Substitutions in an antibody Fv against a Streptomyces cupin domain-containing protein

The starting design was an antibody Fv that sat against a cupin domain-containing protein from Streptomyces mainly through its heavy-chain loops CDR-H2 and CDR-H3, with help from light-chain CDR-L3. All structures and binding outcomes here were computational predictions, and none was measured.

Target sequence: MTVRKIVLPPGGTTGWHYHPGRLLVVVDQGVLTHTHADLAVETLTAGNCLVEARGAEHAHIGTNLGDTPLVLHAIYFQPSPESPLAVQVAAPVASDRLAE

Starting design: VH: QVQLQESGPGLVKPSETLSLTCTVSGGAMISVNQGLGWIRQPPGKGLEWIGSIHFEDLKVYNPSLKSRVTISVDTSKNQFSLKMNSMTAADTAVYYCARLKRPPTGGKRQKPNFYFDYWGQGTLVTVSS VL: QSALTQPPSVSGAPGQRVAISCTGSSANIGDGSYVHWYQQLPRTAPKLLIYGKNNRPSGVPDRFSGSQSGTSASLVITGLQPEDEADYFCQSVDSSTARTVFGTGTKVTVL

Here is the predicted structure of the unmutated complex.
Amino acid sequence: MTVRKIVLPPGGTTGWHYHPGRLLVVVDQGVLTHTHADLAVETLTAGNCLVEARGAEHAHIGTNLGDTPLVLHAIYFQPSPESPLAVQVAAPVASDRLAE
Amino acid sequence: QVQLQESGPGLVKPSETLSLTCTVSGGAMISVNQGLGWIRQPPGKGLEWIGSIHFEDLKVYNPSLKSRVTISVDTSKNQFSLKMNSMTAADTAVYYCARLKRPPTGGKRQKPNFYFDYWGQGTLVTVSS
Amino acid sequence: QSALTQPPSVSGAPGQRVAISCTGSSANIGDGSYVHWYQQLPRTAPKLLIYGKNNRPSGVPDRFSGSQSGTSASLVITGLQPEDEADYFCQSVDSSTARTVFGTGTKVTVL
């Protein structure tokens, strides 16, 4: 179990990524816009949390569309100690998930 | 008010690449709830979605066309582009660009649910030798 | 499924009620995904007619209404007018693939 604080300036993003293991994200300050590869979007305000799905088919990006810093706390449940917390990827093409 | 206008060649030879541009005016091009799409209609037939581009550069293509299609946006020029290679007679159609919108839902997670609220007037592309 | 199924044509006299069905799958209608409707007059671009559950854009008469249940949706035109003679298309987004899916189209003829 690994815990990280993530701070996104206004207009900042996490970049597109996926997680090998599950994680819990808690919004401490600001508003998280969470966009998924299937075009679904979630908006979370301070005090709320989100459990993120794992695996390459669940790429997503967090965006700060607000004008103040976005502060997140992430709790990672890695499948092994040597697994990366996140794998950065290019913006997905949604139809590619189905071609595989 | 948003306006969309397609431009490009009306005649393309078989095996060549189609290149179309959509000029978008009167509003923003892409936002979290707003995207852009290409749709075509062969003469006398129905509508076929080609592909769409959404927030954070997320692209979705019709799988039957994906191998031949590239869509892109240049926000500095207010342009939305389509390239389709290896054109054949079956690709003869009116090509439309259109703006996508996501309607609000009652839930925390917003489904895609995109609809096309504004359409260009369309441009006929004929594939002939 | 590459298309939503619609009847090829329906007809009615002026003043009558007509209904156009739109049938899909669990992934593109049955999961609660919205069905949208477009009117296409001859030699013109499609125009948004109904979006979401039953929202009409400004300028669309209240004689047009939409509904959906299960894997199907319906567009109803009451008080049919000669100017309603057009092609009508339904559309949804497949929630499993994020792909846009159009219906096969229905020609409405006013007798």

Numbering is sequential along each chain, not an antibody scheme. Heavy-chain H54, L58, V60, P112 and F114 surrounded target L39. CDR-H2 also reached target W16 and the loop around A94, while CDR-H3 lay along the target strand carrying V41 and E42.

Step 1 made heavy-chain E56M/L58Q in CDR-H2. The glutamate had touched target W16 and I61 and hydrogen-bonded to T63; the leucine had rested against target W16, A37, L39, P92 and A94. The calculation favored the pair, which became the running best. Methionine packed against target T13, W16, I61 and T63, and glutamine hydrogen-bonded to the target backbone at H36 and A37. An uncharged side chain probably suited the largely nonpolar patch, while the amide satisfied backbone groups that leucine could not.

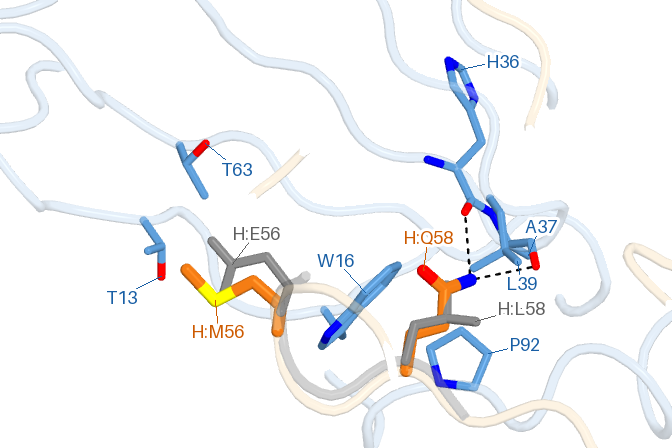
Heavy-chain E56M/L58Q, with old side chains gray, new ones orange, and target residues including W16, H36, A37 and T63 blue. The close-ups each come from a single predicted structure, whose polar contacts are dashed; some don't hold up in repeat predictions, and the text doesn't count them.

Step 2 tried heavy-chain D57Q/F114L. The CDR-H2 aspartate had grazed target A91, and the CDR-H3 phenylalanine had leaned on target L39. Binding was predicted to weaken greatly. Glutamine stayed peripheral, leucine hardly reached L39, and heavy-chain R109 lost its salt bridge to target E42. Removing the ring may have loosened CDR-H3.

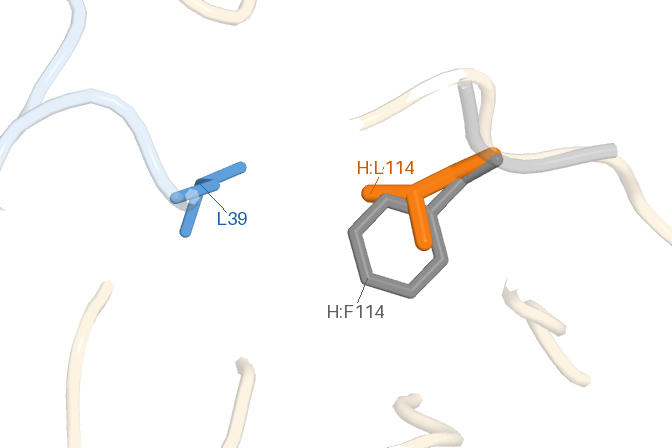
Heavy-chain F114L beside target L39.

Step 3 combined heavy-chain R102V/K108A with light-chain R99S. In CDR-H3, the arginine had hydrogen-bonded to the backbone of target L39 and touched V41, and the lysine had met target L44; the light-chain arginine had only brushed target S95. The calculation strongly disfavored the set and gave no reliable placement. Valine's inability to make the arginine's hydrogen bond was one plausible cause.

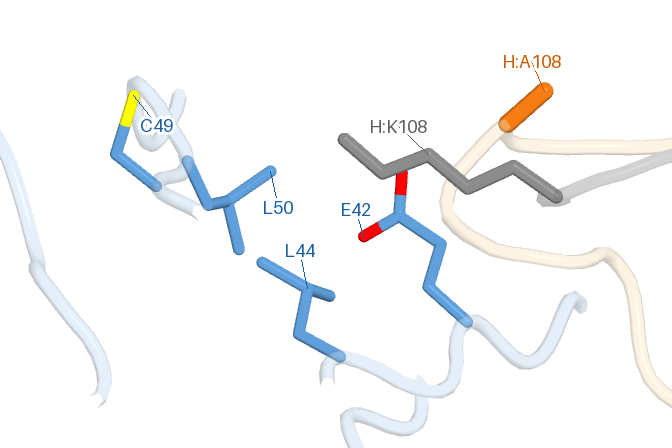
Heavy-chain K108A near target E42, L44, C49 and L50.

Step 4, heavy-chain Q58L/R102I, replaced side chains bonded to the target backbone, the glutamine at H36 and A37 and the arginine at L39. The variant was predicted to bind far worse, and its position on the target was uncertain. Nonpolar replacements presumably left those backbone groups without partners.

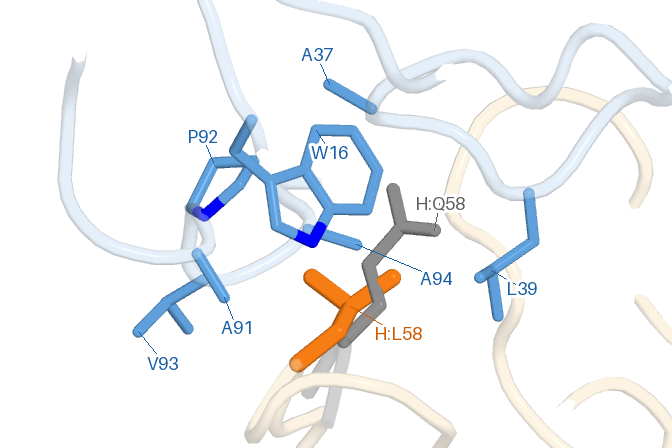
Heavy-chain Q58L among target W16, A37, L39, P92 and A94.

Step 5 joined heavy-chain K59I/K108R to light-chain S33N. Heavy-chain K59 had paired backbone to backbone with target A94, heavy-chain K108 had touched target L44, and the CDR-L1 serine had no lasting contact. The modelled interface improved, and all three substitutions were carried forward. Isoleucine extended the backbone pairing to target P92. Arginine kept L44 and added a salt bridge to target E42 and hydrogen bonds to the backbone of T43 and C49, probably helped by its longer reach and broad charged tip. The asparagine stayed clear of the target.

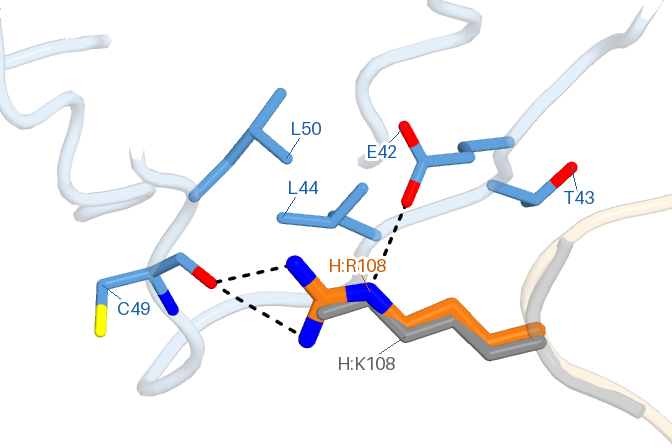
Heavy-chain K108R with target E42, T43, L44 and C49.

Step 6 introduced heavy-chain Y61I/R102K, where tyrosine had lain against target V93 and arginine had engaged target L39 and V41. The modelled interface deteriorated sharply. Isoleucine made no stable contact, and lysine merely skimmed V41 without the bond to L39. Positive charge alone apparently could not reproduce the arginine's contacts, though losing the ring may also have mattered.

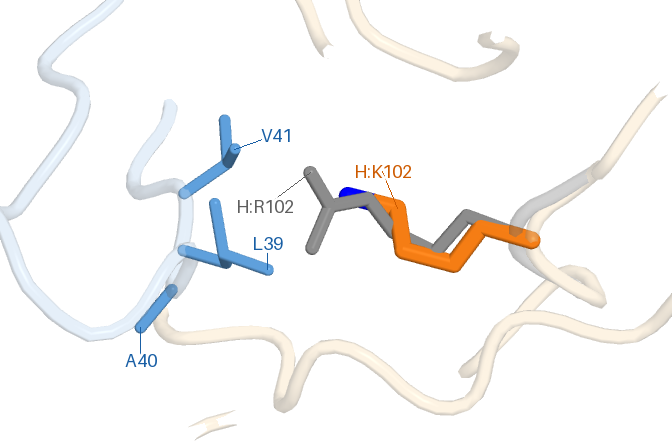
Heavy-chain R102K beside target L39, A40 and V41.

Step 7 tested heavy-chain Q58L/N113D. The glutamine had bonded to the backbone of target H36 and A37, while the CDR-H3 asparagine had no regular partner on the target. Predicted binding was much weaker. Leucine packed against target W16, A37 and L39 but made no hydrogen bonds, and heavy-chain R109 lost its salt bridge to target D38. The missing bonds or the added negative charge could have been responsible.

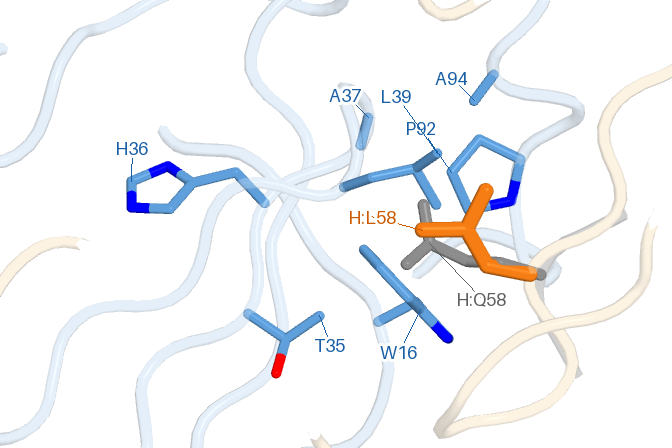
Heavy-chain Q58L with target W16, H36, A37 and L39.

Step 8 paired heavy-chain V60A with light-chain S96R. The valine had touched target L39 and A94; the serine had no consistent contact. Predicted binding was about unchanged, and the running best stayed. Alanine only brushed target A94 and S95, as arginine did target R97, suggesting that the valine's packing contributed little.

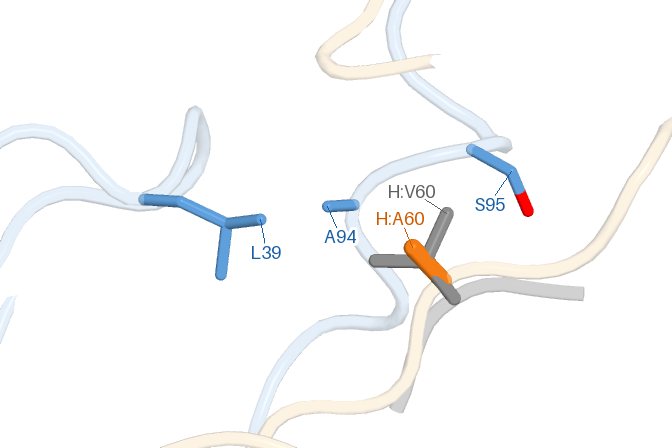
Heavy-chain V60A near target L39, A94 and S95.

Step 9 made light-chain A98L/R99G in CDR-L3. The alanine had sat against target D38 and L39, and the arginine by then had no persistent contact. This design was predicted to bind better and became the running best. Leucine packed against target D38 and target L98, while glycine remained out of contact. Nearby, light-chain S96 gained a hydrogen bond to target R97, and heavy-chain I59 and Y61 gained packing against target V93 and S95, respectively. A larger nonpolar side chain beside a flexible glycine may have seated this target loop more snugly.

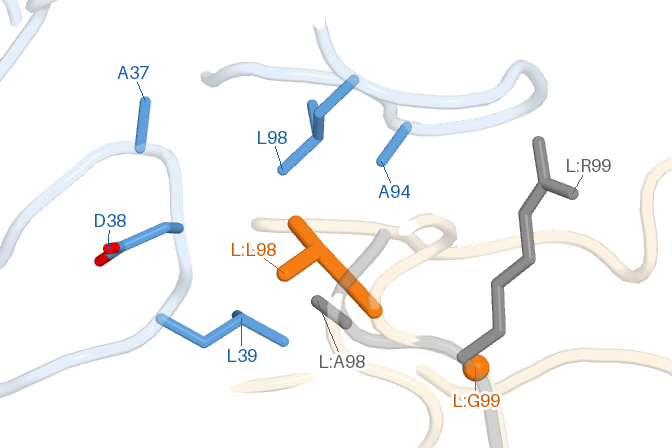
Light-chain A98L/R99G with target D38, L39, A94 and L98.

Step 10 combined heavy-chain H54W, at a histidine touching target L39, with light-chain L98H, at the leucine touching target D38 and L98. The pair was heavily disfavored by the calculation. No dependable structure emerged, so crowding by tryptophan and poorer packing by histidine remained guesses.

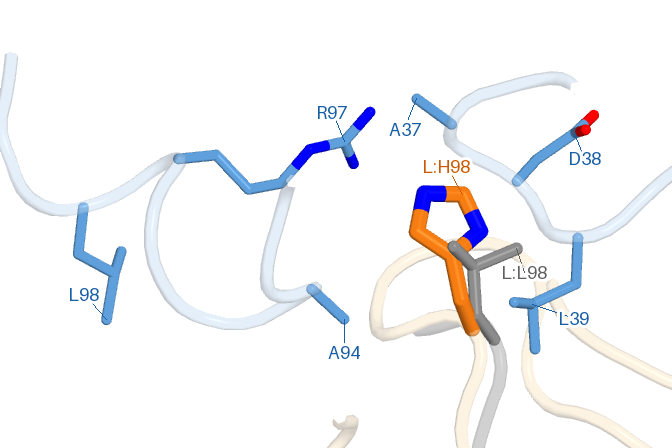
Light-chain L98H near target D38, L39, R97 and L98.

Step 11 brought together heavy-chain R108S and light-chain S95D/T97S. The arginine had engaged target E42, L44 and C49, the serine had grazed target L98, and the threonine had touched target R97. Far worse binding was predicted, and the Fv could not be placed with confidence. Losing the arginine's reach and salt bridge was a likely contributor.

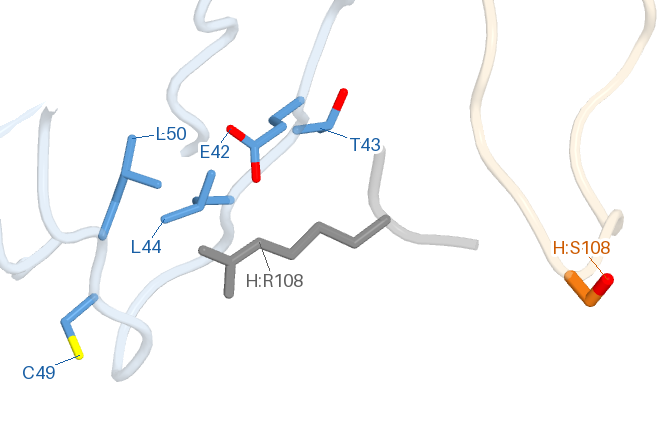
Heavy-chain R108S, overlaid on the earlier design's pose, with target E42, T43, L44 and C49.

Step 12 tried heavy-chain V60K with light-chain S95D/T97N. The valine had rested on target A94, the serine lightly on target L98, and the threonine on target R97. The modelled interface deteriorated badly. Lysine reached target L39 and the backbone of A37, but heavy-chain Q58 lost its own bond to A37, heavy-chain Y61 let go of target V93 and A94, and the asparagine lost touch with R97. The lysine may have competed with its neighbours, although the light-chain changes could share the blame.

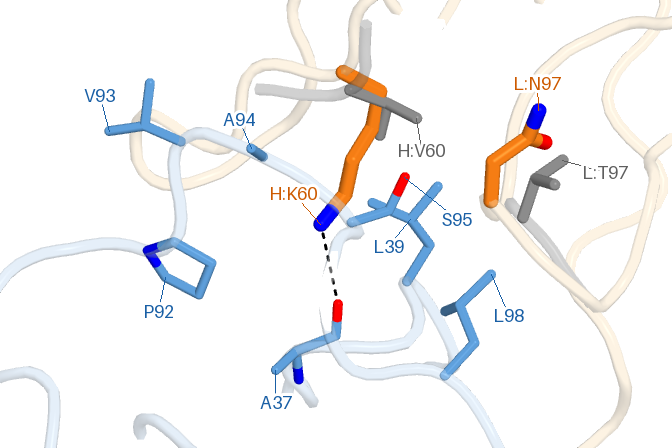
Heavy-chain V60K and light-chain T97N with target A37, L39, V93, A94 and L98.

Step 13 made heavy-chain K101Q and light-chain S95R. The CDR-H3 lysine had no sustained target contact, and the serine had just reached target L98. The calculation was essentially indifferent, so neither was kept. Although light-chain L98 gained contact with target L39, neither new side chain engaged the target, which probably explained the tolerance.

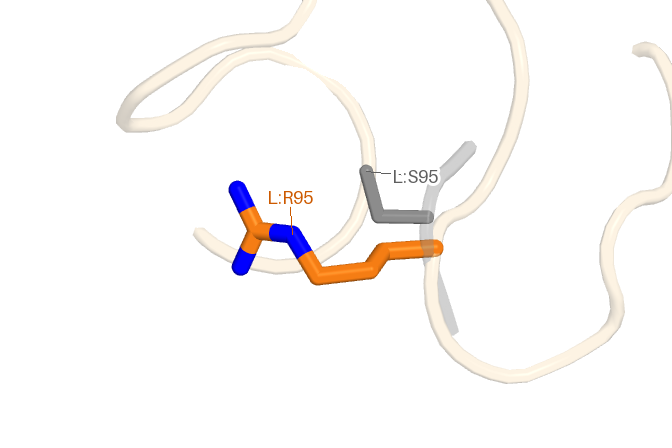
Light-chain S95R, with no target residue close enough to draw.

Step 14 paired heavy-chain M56W with light-chain T97A. The methionine had packed against target W16, I61 and T63, with a backbone hydrogen bond to W16; the threonine had met target R97. The substitutions were predicted to weaken binding greatly. Tryptophan additionally reached target T13 and T35 but lost the hydrogen bond, alanine left R97, and heavy-chain I59 lost its contacts with target P92, V93 and A94. The bulky ring may have pushed CDR-H2 out of register.

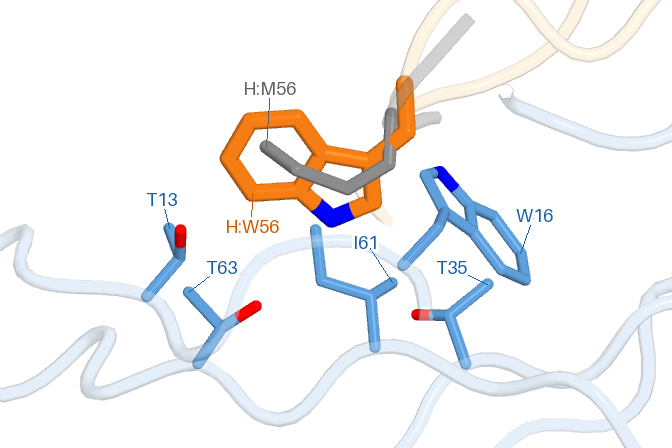
Heavy-chain M56W among target T13, W16, T35, I61 and T63.

Step 15 tested heavy-chain D57T/Y61F/R109N. The aspartate had skirted target A91 and P92, the tyrosine had lain along target V93 to S95, and the arginine had formed a salt bridge with target D38 while touching A40 and E42. The calculation strongly disfavored the variant and settled on no trustworthy arrangement. Short, neutral asparagine probably suited the acidic patch poorly, but its effect was not isolated.

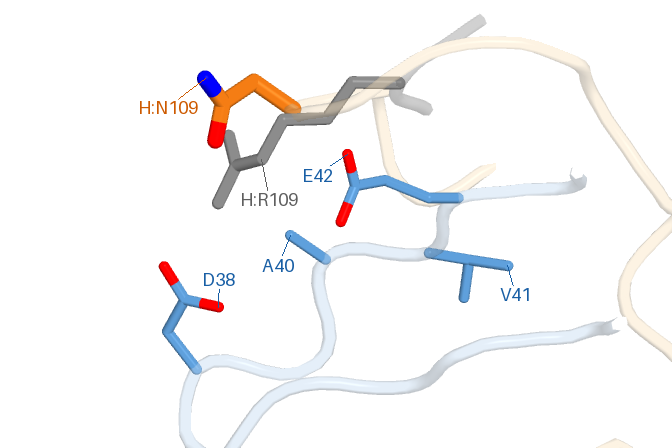
Heavy-chain R109N near target D38, A40, V41 and E42.

The best design overall came from step 9 and carried heavy-chain E56M/L58Q/K59I/K108R and light-chain S33N/A98L/R99G. Its interface was modelled confidently, and it was predicted to bind far better than the start.

Final design: VH: QVQLQESGPGLVKPSETLSLTCTVSGGAMISVNQGLGWIRQPPGKGLEWIGSIHFMDQIVYNPSLKSRVTISVDTSKNQFSLKMNSMTAADTAVYYCARLKRPPTGGRRQKPNFYFDYWGQGTLVTVSS VL: QSALTQPPSVSGAPGQRVAISCTGSSANIGDGNYVHWYQQLPRTAPKLLIYGKNNRPSGVPDRFSGSQSGTSASLVITGLQPEDEADYFCQSVDSSTLGTVFGTGTKVTVL

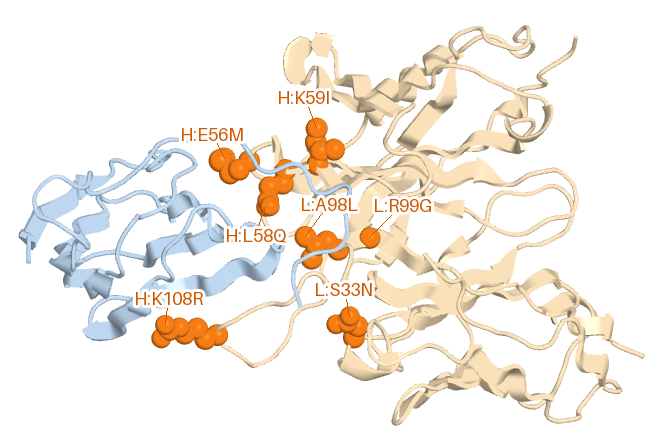
The whole final complex, with the target pale blue, the binder pale orange and side chains that differ from the start as orange spheres.

Because substitutions always came in groups, preferences at single positions remain inferences. The predictions favored side chains that hydrogen-bond to the target backbone from H36 to L39, namely heavy-chain Q58 and R102, and arginines at heavy-chain 108 and 109 facing acidic target E42 and D38. They also favored flexible, nonpolar heavy-chain M56 beside target W16, heavy-chain I59 and Y61 paired with the target loop around A94, and light-chain L98 followed by glycine. Changes at heavy-chain 101 and light-chain 96 appeared tolerated, as did alanine at heavy-chain 60 and arginine at light-chain 95. The predictions argued against replacing the backbone-binding glutamine or the interface arginines of CDR-H3, shrinking heavy-chain F114, and introducing tryptophan at heavy-chain 54 or 56, lysine at heavy-chain 60 or aspartate at light-chain 95.